Scientist: The target is the pyruvate dehydrogenase complex repressor from Pseudomonadota: MQFETINPPKVSDVIVSQIEQLILDGVLKPGERLLPERELAQELNVSRPSLREAITTLKSRGLLRSSRGGRHYVVDIIAPALTDPLVELLKNHPKTMFDVLELRHALEEVAAYFAALRATEADREILRCRFAELEEIQHGGRDPQHDAMVDANFHLAIADASHNVALIHVMRSLFSLLLGNICRSLERLYTRESSYVIVHSQHEAILQAVLERNPETARQAAHVHLAFVETTLRELDEETSRQERSQSRLRNLPDLEASPSP

The starting binder is a nanobody, numbered sequentially: QVQLVESGGGLVQAGGTLKLSCAASGSIAGFKLLAWYRQAPGKQRELVASIFRSGFAKYADSVKGRFTISKDNAENTLYLRMNSLKPEDTAVYYCKAIRVDATDAEDYWGQGTQVTVSS

Co-folded model of the target and the binder:
């Protein structure tokens, strides 16, 4: 007669599972530092040796790392795979910005759809706060780095409200990579009053559809917004290219110093 | 077709107060943005203040704390209250309304009202 061994879960395995769940739920964010071990052990009501064992396991899984000060922080588990090759491509091939916008377009449609279905009241309050920050952006592109962060925070709050763990982590990694591209896009878009007002109206339409729990309307509003951004930036690039070609032809004319230039 | 007509301009001493009105021939409730612009002699037209349909208002740095934009949807009128006026505020003031349809914006302009601030 054979019995199976009864193996109750170790306290350290329970700690590991709880921290993993907090990471998955977005409660512990990438780059966030944990409480010191003593305080964290008190919060969890566990011994410090059990907590150290759990931290060692989480570090071996690549989910935590230690800083030079001995504190532990949550690793961004997606960003290295996405960032290194994309950074080099974007640096050397500016046209890949449109491939990135296409990816944002697909992901943000899905995020808006599920945010409309799944947003909690806390999510809805956060979304209202993020939209209020968007309303404070000045047209004219005076602070493009701040404007890019505010824009990213709104779109990431929609992703958070989708409650799709994979989508949330992918979008956070992608936006961390793309802040520079968002900054340049907003600087170009917001120098034109018409684009500024249109984009504000589009952000408002997305918010309203999510708050009203209209998933297909939210998806469509996100589609309209990302399609507008892509189309407008392509048109601005084409205008710039035509101007550069015409300037090159002008520079190559004989007697340039004798010809008036507009 | 919405027509915008400004009124309330005139001559005022420095430090004075003036209230501009912009009457619309139709409803203003559907406009995404309502704004006041001004153009001083020899200068480009510049934004002074704007108000979104939500009621959120924004101001140029040169007028913050002195000017107040407001609207009355029932009267279809946009206002600009100008306090602590300076000679630098001398300009023609224009009312603007912007309608947005998904990806298109349509601008409507008034003909302007002169504001002159004497020193």
């Amino acid at each position: 007669m054979q019995f199976e061994t009864i193996n109750p879960p170790k306290v350290s395995d329970v700690i590991v599972s709880q921290i993993e769940q907090l990471i998955l739920d977005g409660v512990l964010k990438p780059g966030e530092r944990l409480l010191p071990e003593r305080e964290l052990a008190q919060e969890l009501n566990v011994s410090r040796p059990s907590l150290r064992e759990a931290i060692t396991t989480l570090k071996s899984r690549g989910l935590l790392r230690s800083s030079r000060g001995g504190r532990h922080y949550v690793v961004d588990i997606i960003a290295p795979a996405l960032t290194d090759p994309l950074v080099e491509l974007l640096k050397n091939h500016p046209k890949t910005m449109f491939d990135v916008l296409e990816l944002r377009h697909a992901l943000e449609e899905v995020a808006a759809y599920f945010a409309a279905l799944r947003a909690t009241e806390a999510d809805r309050e956060i979304l209202r706060c993020r939209f209020a920050e968007l309303e404070e952006i000045q047209h004219g592109g005076r602070d493009p780095q701040h404007d890019a962060m505010v824009d990213a925070n709104f779109h990431l709050a929609i992703a958070d409200a989708s409650h799709n763990v994979a989508l949330i982590h992918v979008m956070r990694s992608l936006f961390s990579l793309l802040l520079g591209n968002i900054c340049r896009s907003l600087e170009r878009l917001y120098t034109r009053e018409s684009s500024y007002v249109i984009v504000h109206s589009q952000h408002e339409a997305i918010l309203q559809a999510v708050l009203e729990r209209n998933p297909e309307t939210a998806r469509q509003a996100a589609h309209v917004h990302l399609a507008f951004v892509e189309t407008t930036l392509r048109e601005l690039d084409e205008e710039t290219s035509r101007q550069e070609r015409s300037q090159s032809r002008l520079r190559n004319l004989p007697d340039l110093e004798a010809s008036p230039s507009p | 077709q919405v027509q915008l007509v400004e009124s309330g301009g005139g001559l005022v001493q420095a430090g004075g107060t003036l209230k501009l009105s912009c009457a619309a021939s139709g409803s203003i409730a559907g406009f995404k943005l309502l704004a006041w612009y001004r153009q001083a002699p020899g200068k480009q037209r510049e934004l002074v203040a704007s108000i979104f349909r939500s009621g959120f208002a924004k101001y140029a740095d040169s007028v913050k704390g002195r000017f107040t934009i407001s609207k009355d949807n029932a009267e279809n009128t946009l206002y600009l209250r100008m306090n602590s006026l300076k000679p630098e505020d001398t300009a023609v003031y224009y009312c603007k309304a912007i309608r947005v349809d998904a990806t298109d914006a349509e601008d409507y302009w008034g003909q302007g009202t002169q504001v002159t601030v004497s020193s």

Colleague: All structures and outcomes here are computed predictions, untested by experiment.

Scientist: Take Asp104Thr, in the binder's CDR3, where the aspartate only grazes the target's Ile198. Would you predict it to enhance affinity, reduce it or be neutral?

Colleague: It is predicted to enhance affinity, so this mutant becomes the parent, the design that further edits build on. Threonine also just grazes Ile198, so contacts don't explain the gain. Shedding a negative charge near an acidic target surface may help.

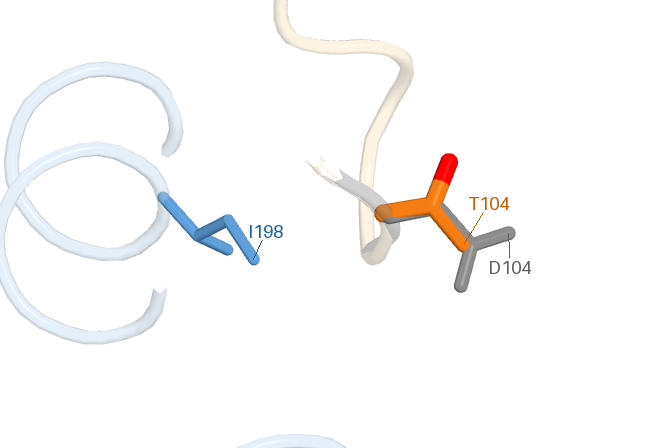
Asp104Thr beside the target's Ile198, with the old side chain gray, the new one orange and target residues blue. The close-ups each come from a single predicted structure, whose polar contacts are dashed; the text goes by what most predictions agree on, which may be fewer bonds.

Scientist: Ile98, in CDR3, rests against the target's Glu193 and Val197. Is the target predicted to be bound less tightly after Ile98Lys?

Colleague: Yes, far less tightly, so Ile98 stays. The mutant cannot be placed on the target with confidence. Lysine might seem a natural partner for Glu193, but it probably puts a charge where Val197 needs nonpolar cover.

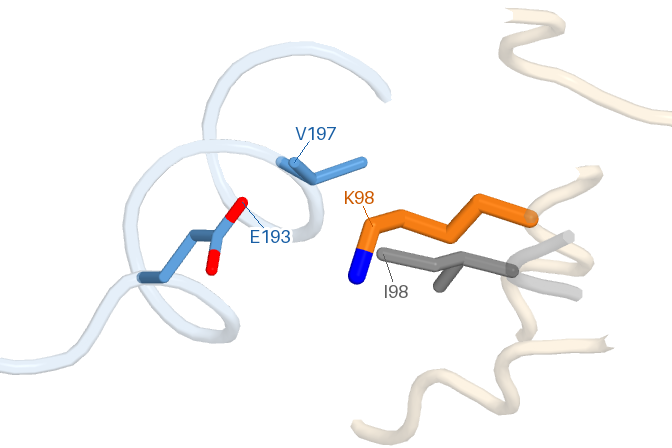
Ile98Lys with the target's Glu193 and Val197.

Scientist: Thr103, in CDR3, touches the target's Phe228. Is Thr103Asn likely to harm binding?

Colleague: No, it is predicted to be neutral, and the parent stands. Asparagine keeps the Phe228 contact and hydrogen-bonds to the target's Gln202, but the binder's Ala102 loses its backbone bond to that residue. The exchange probably cancels out.

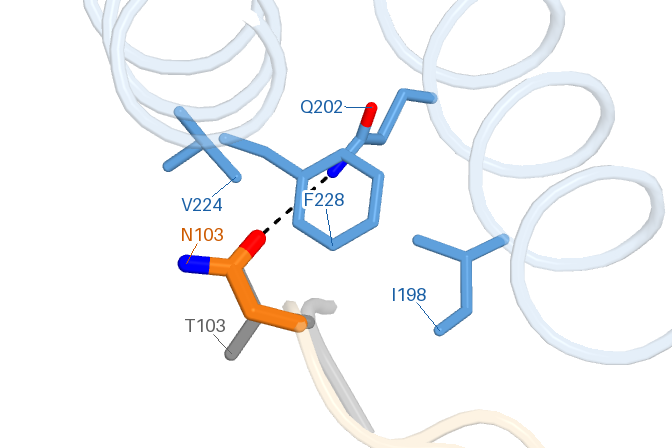
Thr103Asn with the target's Ile198, Gln202, Val224 and Phe228.

Scientist: Leu33, in CDR1, lies against the target's Val197. With Leu33Trp, would the modelled complex be more or less stable?

Colleague: More stable, and the edit is carried forward. Tryptophan reaches the target's Glu193 as well as Val197, and the binder's Phe52 gains contact with the target's Glu135. The broad ring probably covers this helix face more fully.

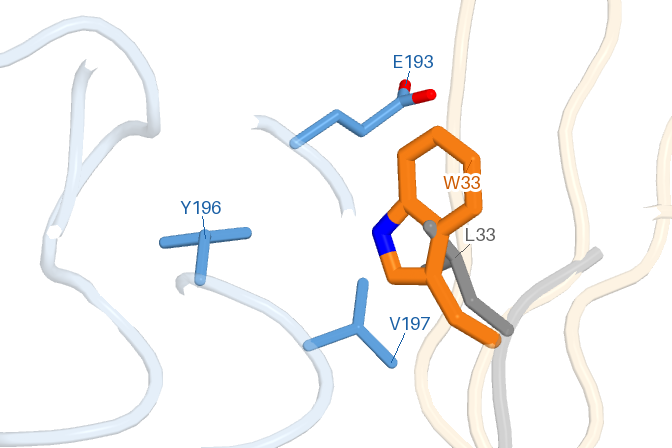
Leu33Trp with the target's Glu193, Tyr196 and Val197.

Scientist: How would you categorise Thr103Pro together with Thr104Ile? In the parent, these CDR3 threonines touch the target's Phe228 and brush its Ile198, respectively.

Colleague: As strongly affinity-reducing in the prediction, so both threonines stay. No reliable bound arrangement emerges. Proline restricts the backbone and isoleucine adds nonpolar bulk, either of which might distort the loop, but their effects can't be separated.

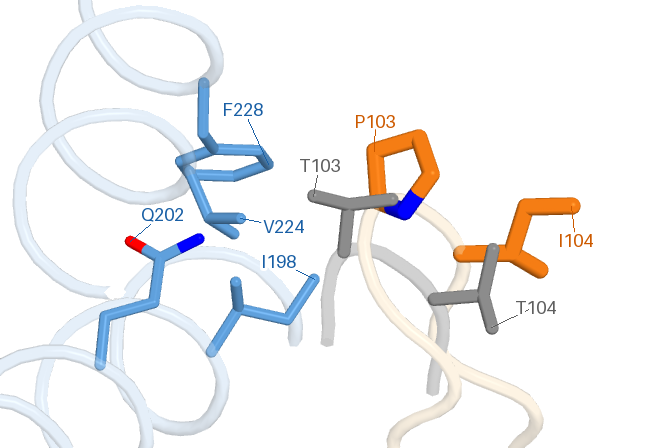
Thr103Pro and Thr104Ile with the target's Ile198, Gln202, Val224 and Phe228.

Scientist: Asp107, in CDR3, has no lasting contact with the target. Should we expect looser binding after Asp107Glu?

Colleague: No, predicted binding is about equally tight, and the parent is unchanged. The longer side chain brings its negative charge near the target's Glu193. The binder's Phe52 also loses contact with the target's Glu135, and its Arg53 loses a salt bridge to the target's Glu204. These changes look unfavorable, so contacts don't explain the even result.

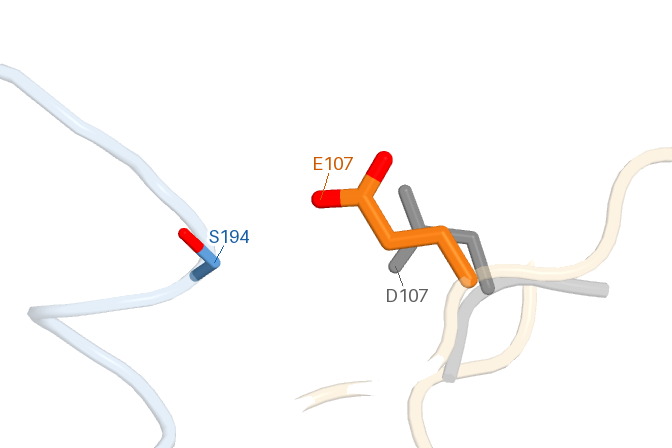
Asp107Glu with the target's Ser194.

Scientist: Lys32, in CDR1, touches the target's Ser201 and forms a salt bridge with its Glu204. Ala57, in CDR2, makes no consistent contact. Are Lys32Glu and Ala57Pro together likely to be harmful?

Colleague: No, the pair is predicted to be beneficial, and both edits join the parent. Glu32 lies against the target's Val197, His200 and Ser201, while Pro57 stays clear of the target. Glu32 now sits near the like-charged Glu204, as does the binder's Asp107 near the target's Glu193. Wider contact or a stiffer CDR2 might outweigh that repulsion, but neither edit can be credited alone.

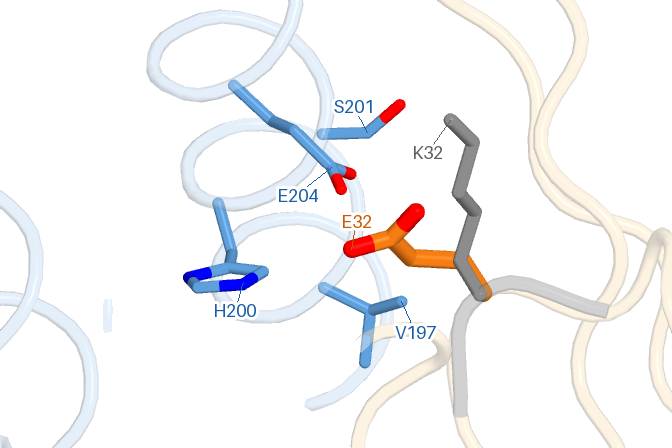
Lys32Glu with the target's Val197, His200, Ser201 and Glu204.

Scientist: Ala102, in CDR3, hydrogen-bonds through its backbone to the target's Gln202. What does Ala102Leu do to the complex's predicted stability?

Colleague: It leaves it about the same, so alanine stays. Leucine keeps the bond and adds no contact, which suggests the backbone does the work here.

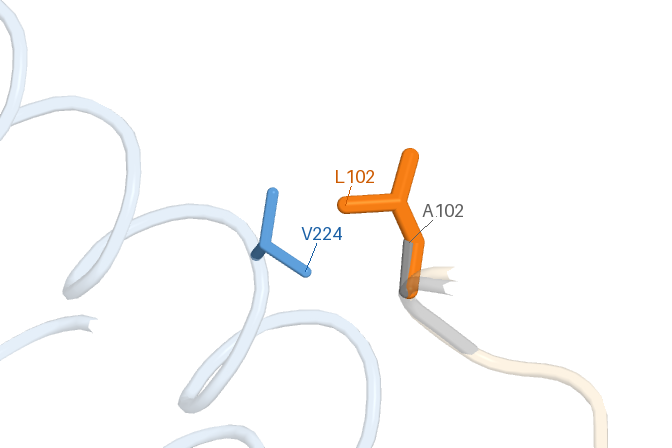
Ala102Leu with the target's Val224.

Scientist: Phe52, in CDR2, nestles against the target's Glu135, Tyr196 and His200. Is Phe52Tyr expected to enhance affinity, reduce it or neither?

Colleague: To reduce it, in the prediction, so it is dropped. Tyrosine keeps Glu135 and His200 but loses Tyr196. The binder's Lys58 also loses its hydrogen bond to Tyr196, and its Glu32 moves away from the target's Val197 and Glu204. The added hydroxyl may fit poorly and shift the ring.

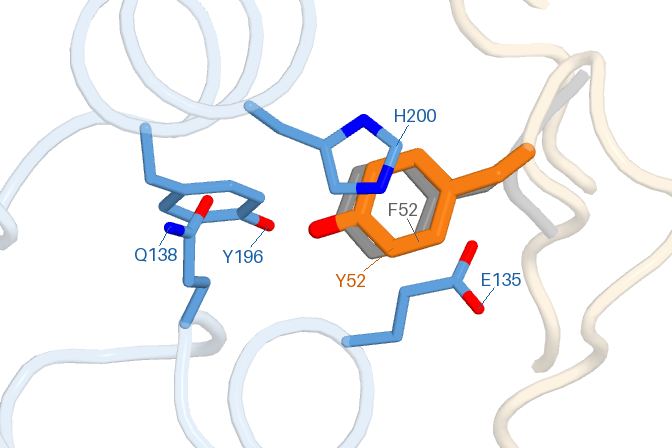
Phe52Tyr with the target's Glu135, Gln138, Tyr196 and His200.

Scientist: Does Phe52His, replacing that same ring against Glu135, Tyr196 and His200, loosen the predicted binding?

Colleague: Yes, greatly, and the parent keeps Phe52. The mutant has no dependable position on the target. Histidine is smaller and more polar, so it probably fills this site poorly.

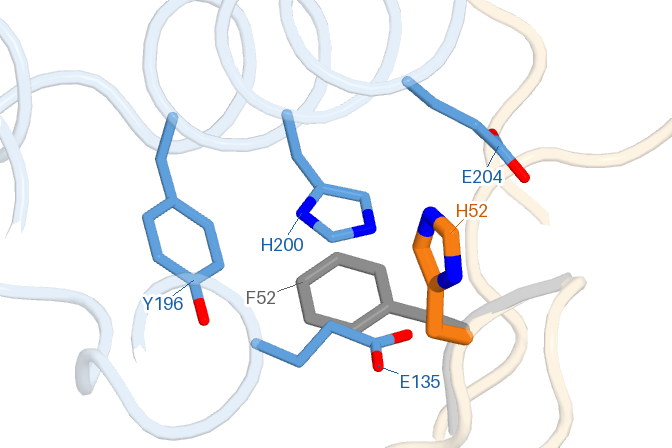
Phe52His, laid onto the parent's pose, with the target's Glu135, Tyr196, His200 and Glu204.

Scientist: Phe56, in CDR2, lies over the target's Glu135 and Glu136, and Thr104 skims its Ile198. Is Phe56Trp with Thr104Gly likely to hurt binding?

Colleague: Yes, the pair is predicted to be very harmful, and neither is kept. Both new residues retain the old contacts, and the binder's Lys96 now also leans on the target's Glu193. But the binder's Glu32, Phe52 and Asp61 lose, respectively, their contacts with the target's Val197 and Glu135 and a salt bridge to its Arg142. A bulkier ring or a floppier CDR3 could be shifting the binder, though this mutant can't tell us which.

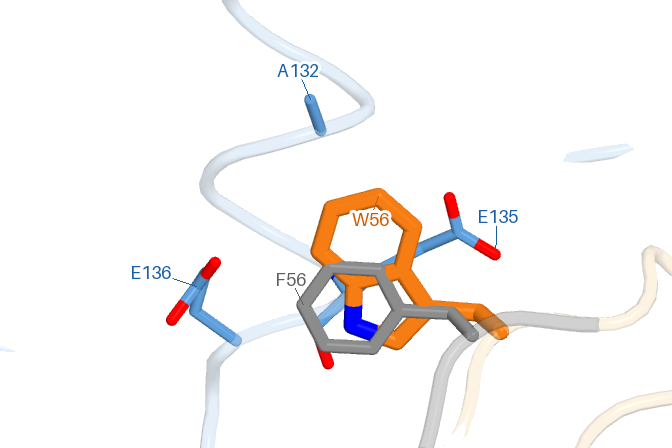
Phe56Trp with the target's Ala132, Glu135 and Glu136.

Scientist: Tyr59, in CDR2, has no regular target contact, while Ile98 meets the target's Glu193 and Val197. With Tyr59Ala and Ile98Met, would the modelled complex be more or less stable?

Colleague: About equally stable, so the parent stands. Ala59 makes no steady contact either. Methionine keeps both partners and adds the target's Ser194, and the binder's Asp107 is no longer close to Glu193. Unlike lysine, methionine preserves nonpolar cover, which may be why it is tolerated, at least in this pair.

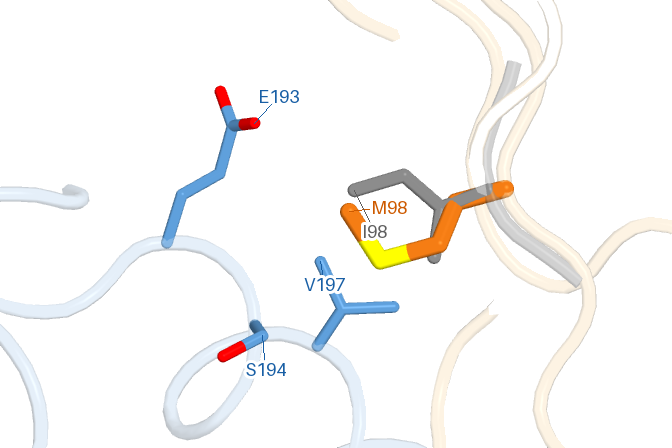
Ile98Met with the target's Glu193, Ser194 and Val197.

Scientist: How would you classify Phe52Trp, again replacing the ring that meets the target's Glu135, Tyr196 and His200?

Colleague: As affinity-enhancing in the prediction, and this mutant becomes the parent. Tryptophan keeps all three contacts, adds the target's Val197 and hydrogen-bonds to the backbone of Glu135. Alongside tyrosine and histidine, this suggests the site favors a large, mostly nonpolar ring, with a polar group helping only where it finds a partner.

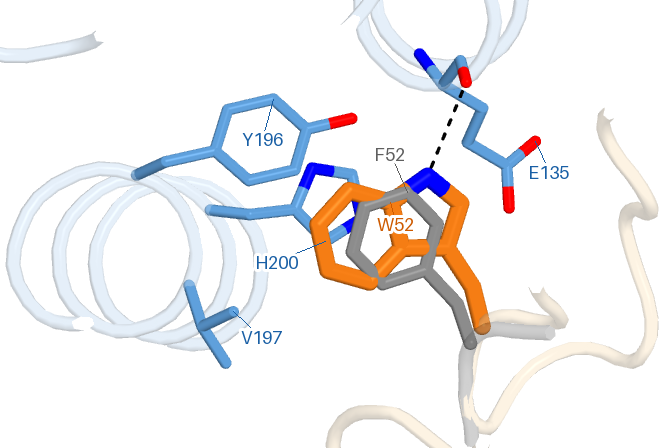
Phe52Trp with the target's Glu135, Tyr196, Val197 and His200.

Scientist: Thr103 still touches the target's Phe228. Is the target expected to be held less tightly after Thr103Tyr?

Colleague: No, about equally tightly in the prediction, so threonine stays. Tyrosine adds the target's Val224 to the Phe228 contact. As with asparagine, a new contact brings no clear gain, perhaps because this spot lies at the interface's edge.

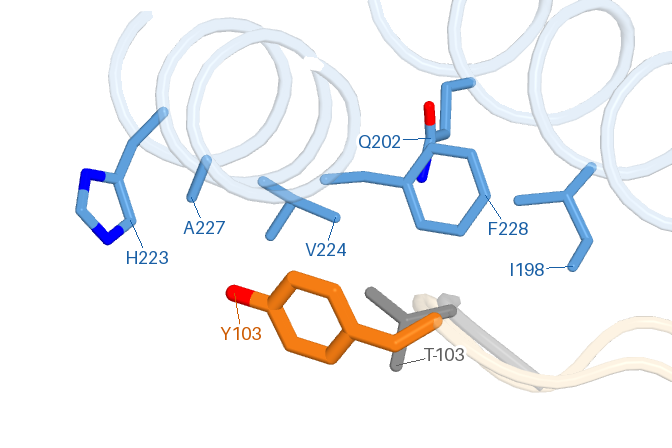
Thr103Tyr with the target's Ile198, Gln202, His223, Val224, Ala227 and Phe228.

Scientist: Which design is best overall?

Colleague: The one carrying Lys32Glu, Leu33Trp, Phe52Trp, Ala57Pro and Asp104Thr. It is predicted to bind far better than the start, with a confidently modelled interface. Its sequence is: QVQLVESGGGLVQAGGTLKLSCAASGSIAGFEWLAWYRQAPGKQRELVASIWRSGFPKYADSVKGRFTISKDNAENTLYLRMNSLKPEDTAVYYCKAIRVDATTAEDYWGQGTQVTVSS

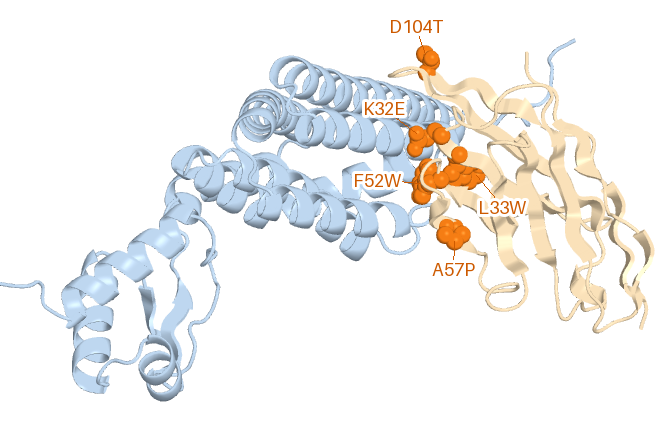
The final complex, with the target pale blue, the binder pale orange and side chains that differ from the start as orange spheres.

Scientist: What does this target want from a binder?

Colleague: The predictions favor broad, largely nonpolar cover of the target helix around Val197. In the binder, that means tryptophans at 33 and 52, a nonpolar side chain at 98, and Val100 alongside. Trp52 also bridges to the target's Glu135, where the binder's Phe56 lies.

Polar contacts surround this core. The binder's Tyr37 and Lys96 pair with the target's Glu193, Arg53 with Glu204, Ser54 with Glu135, Lys58 with Glu135 and Tyr196, and Asp61 with Arg142, though none of these binder residues is edited here. Binder positions 102 and 103 accept some larger side chains without benefit, and 104 favors threonine over aspartate. Giving up the salt bridge at 32 is favored when Pro57 comes with it.

The predictions argue against lysine at 98, tyrosine or histidine at 52, and the pairs Thr103Pro with Thr104Ile and Phe56Trp with Thr104Gly.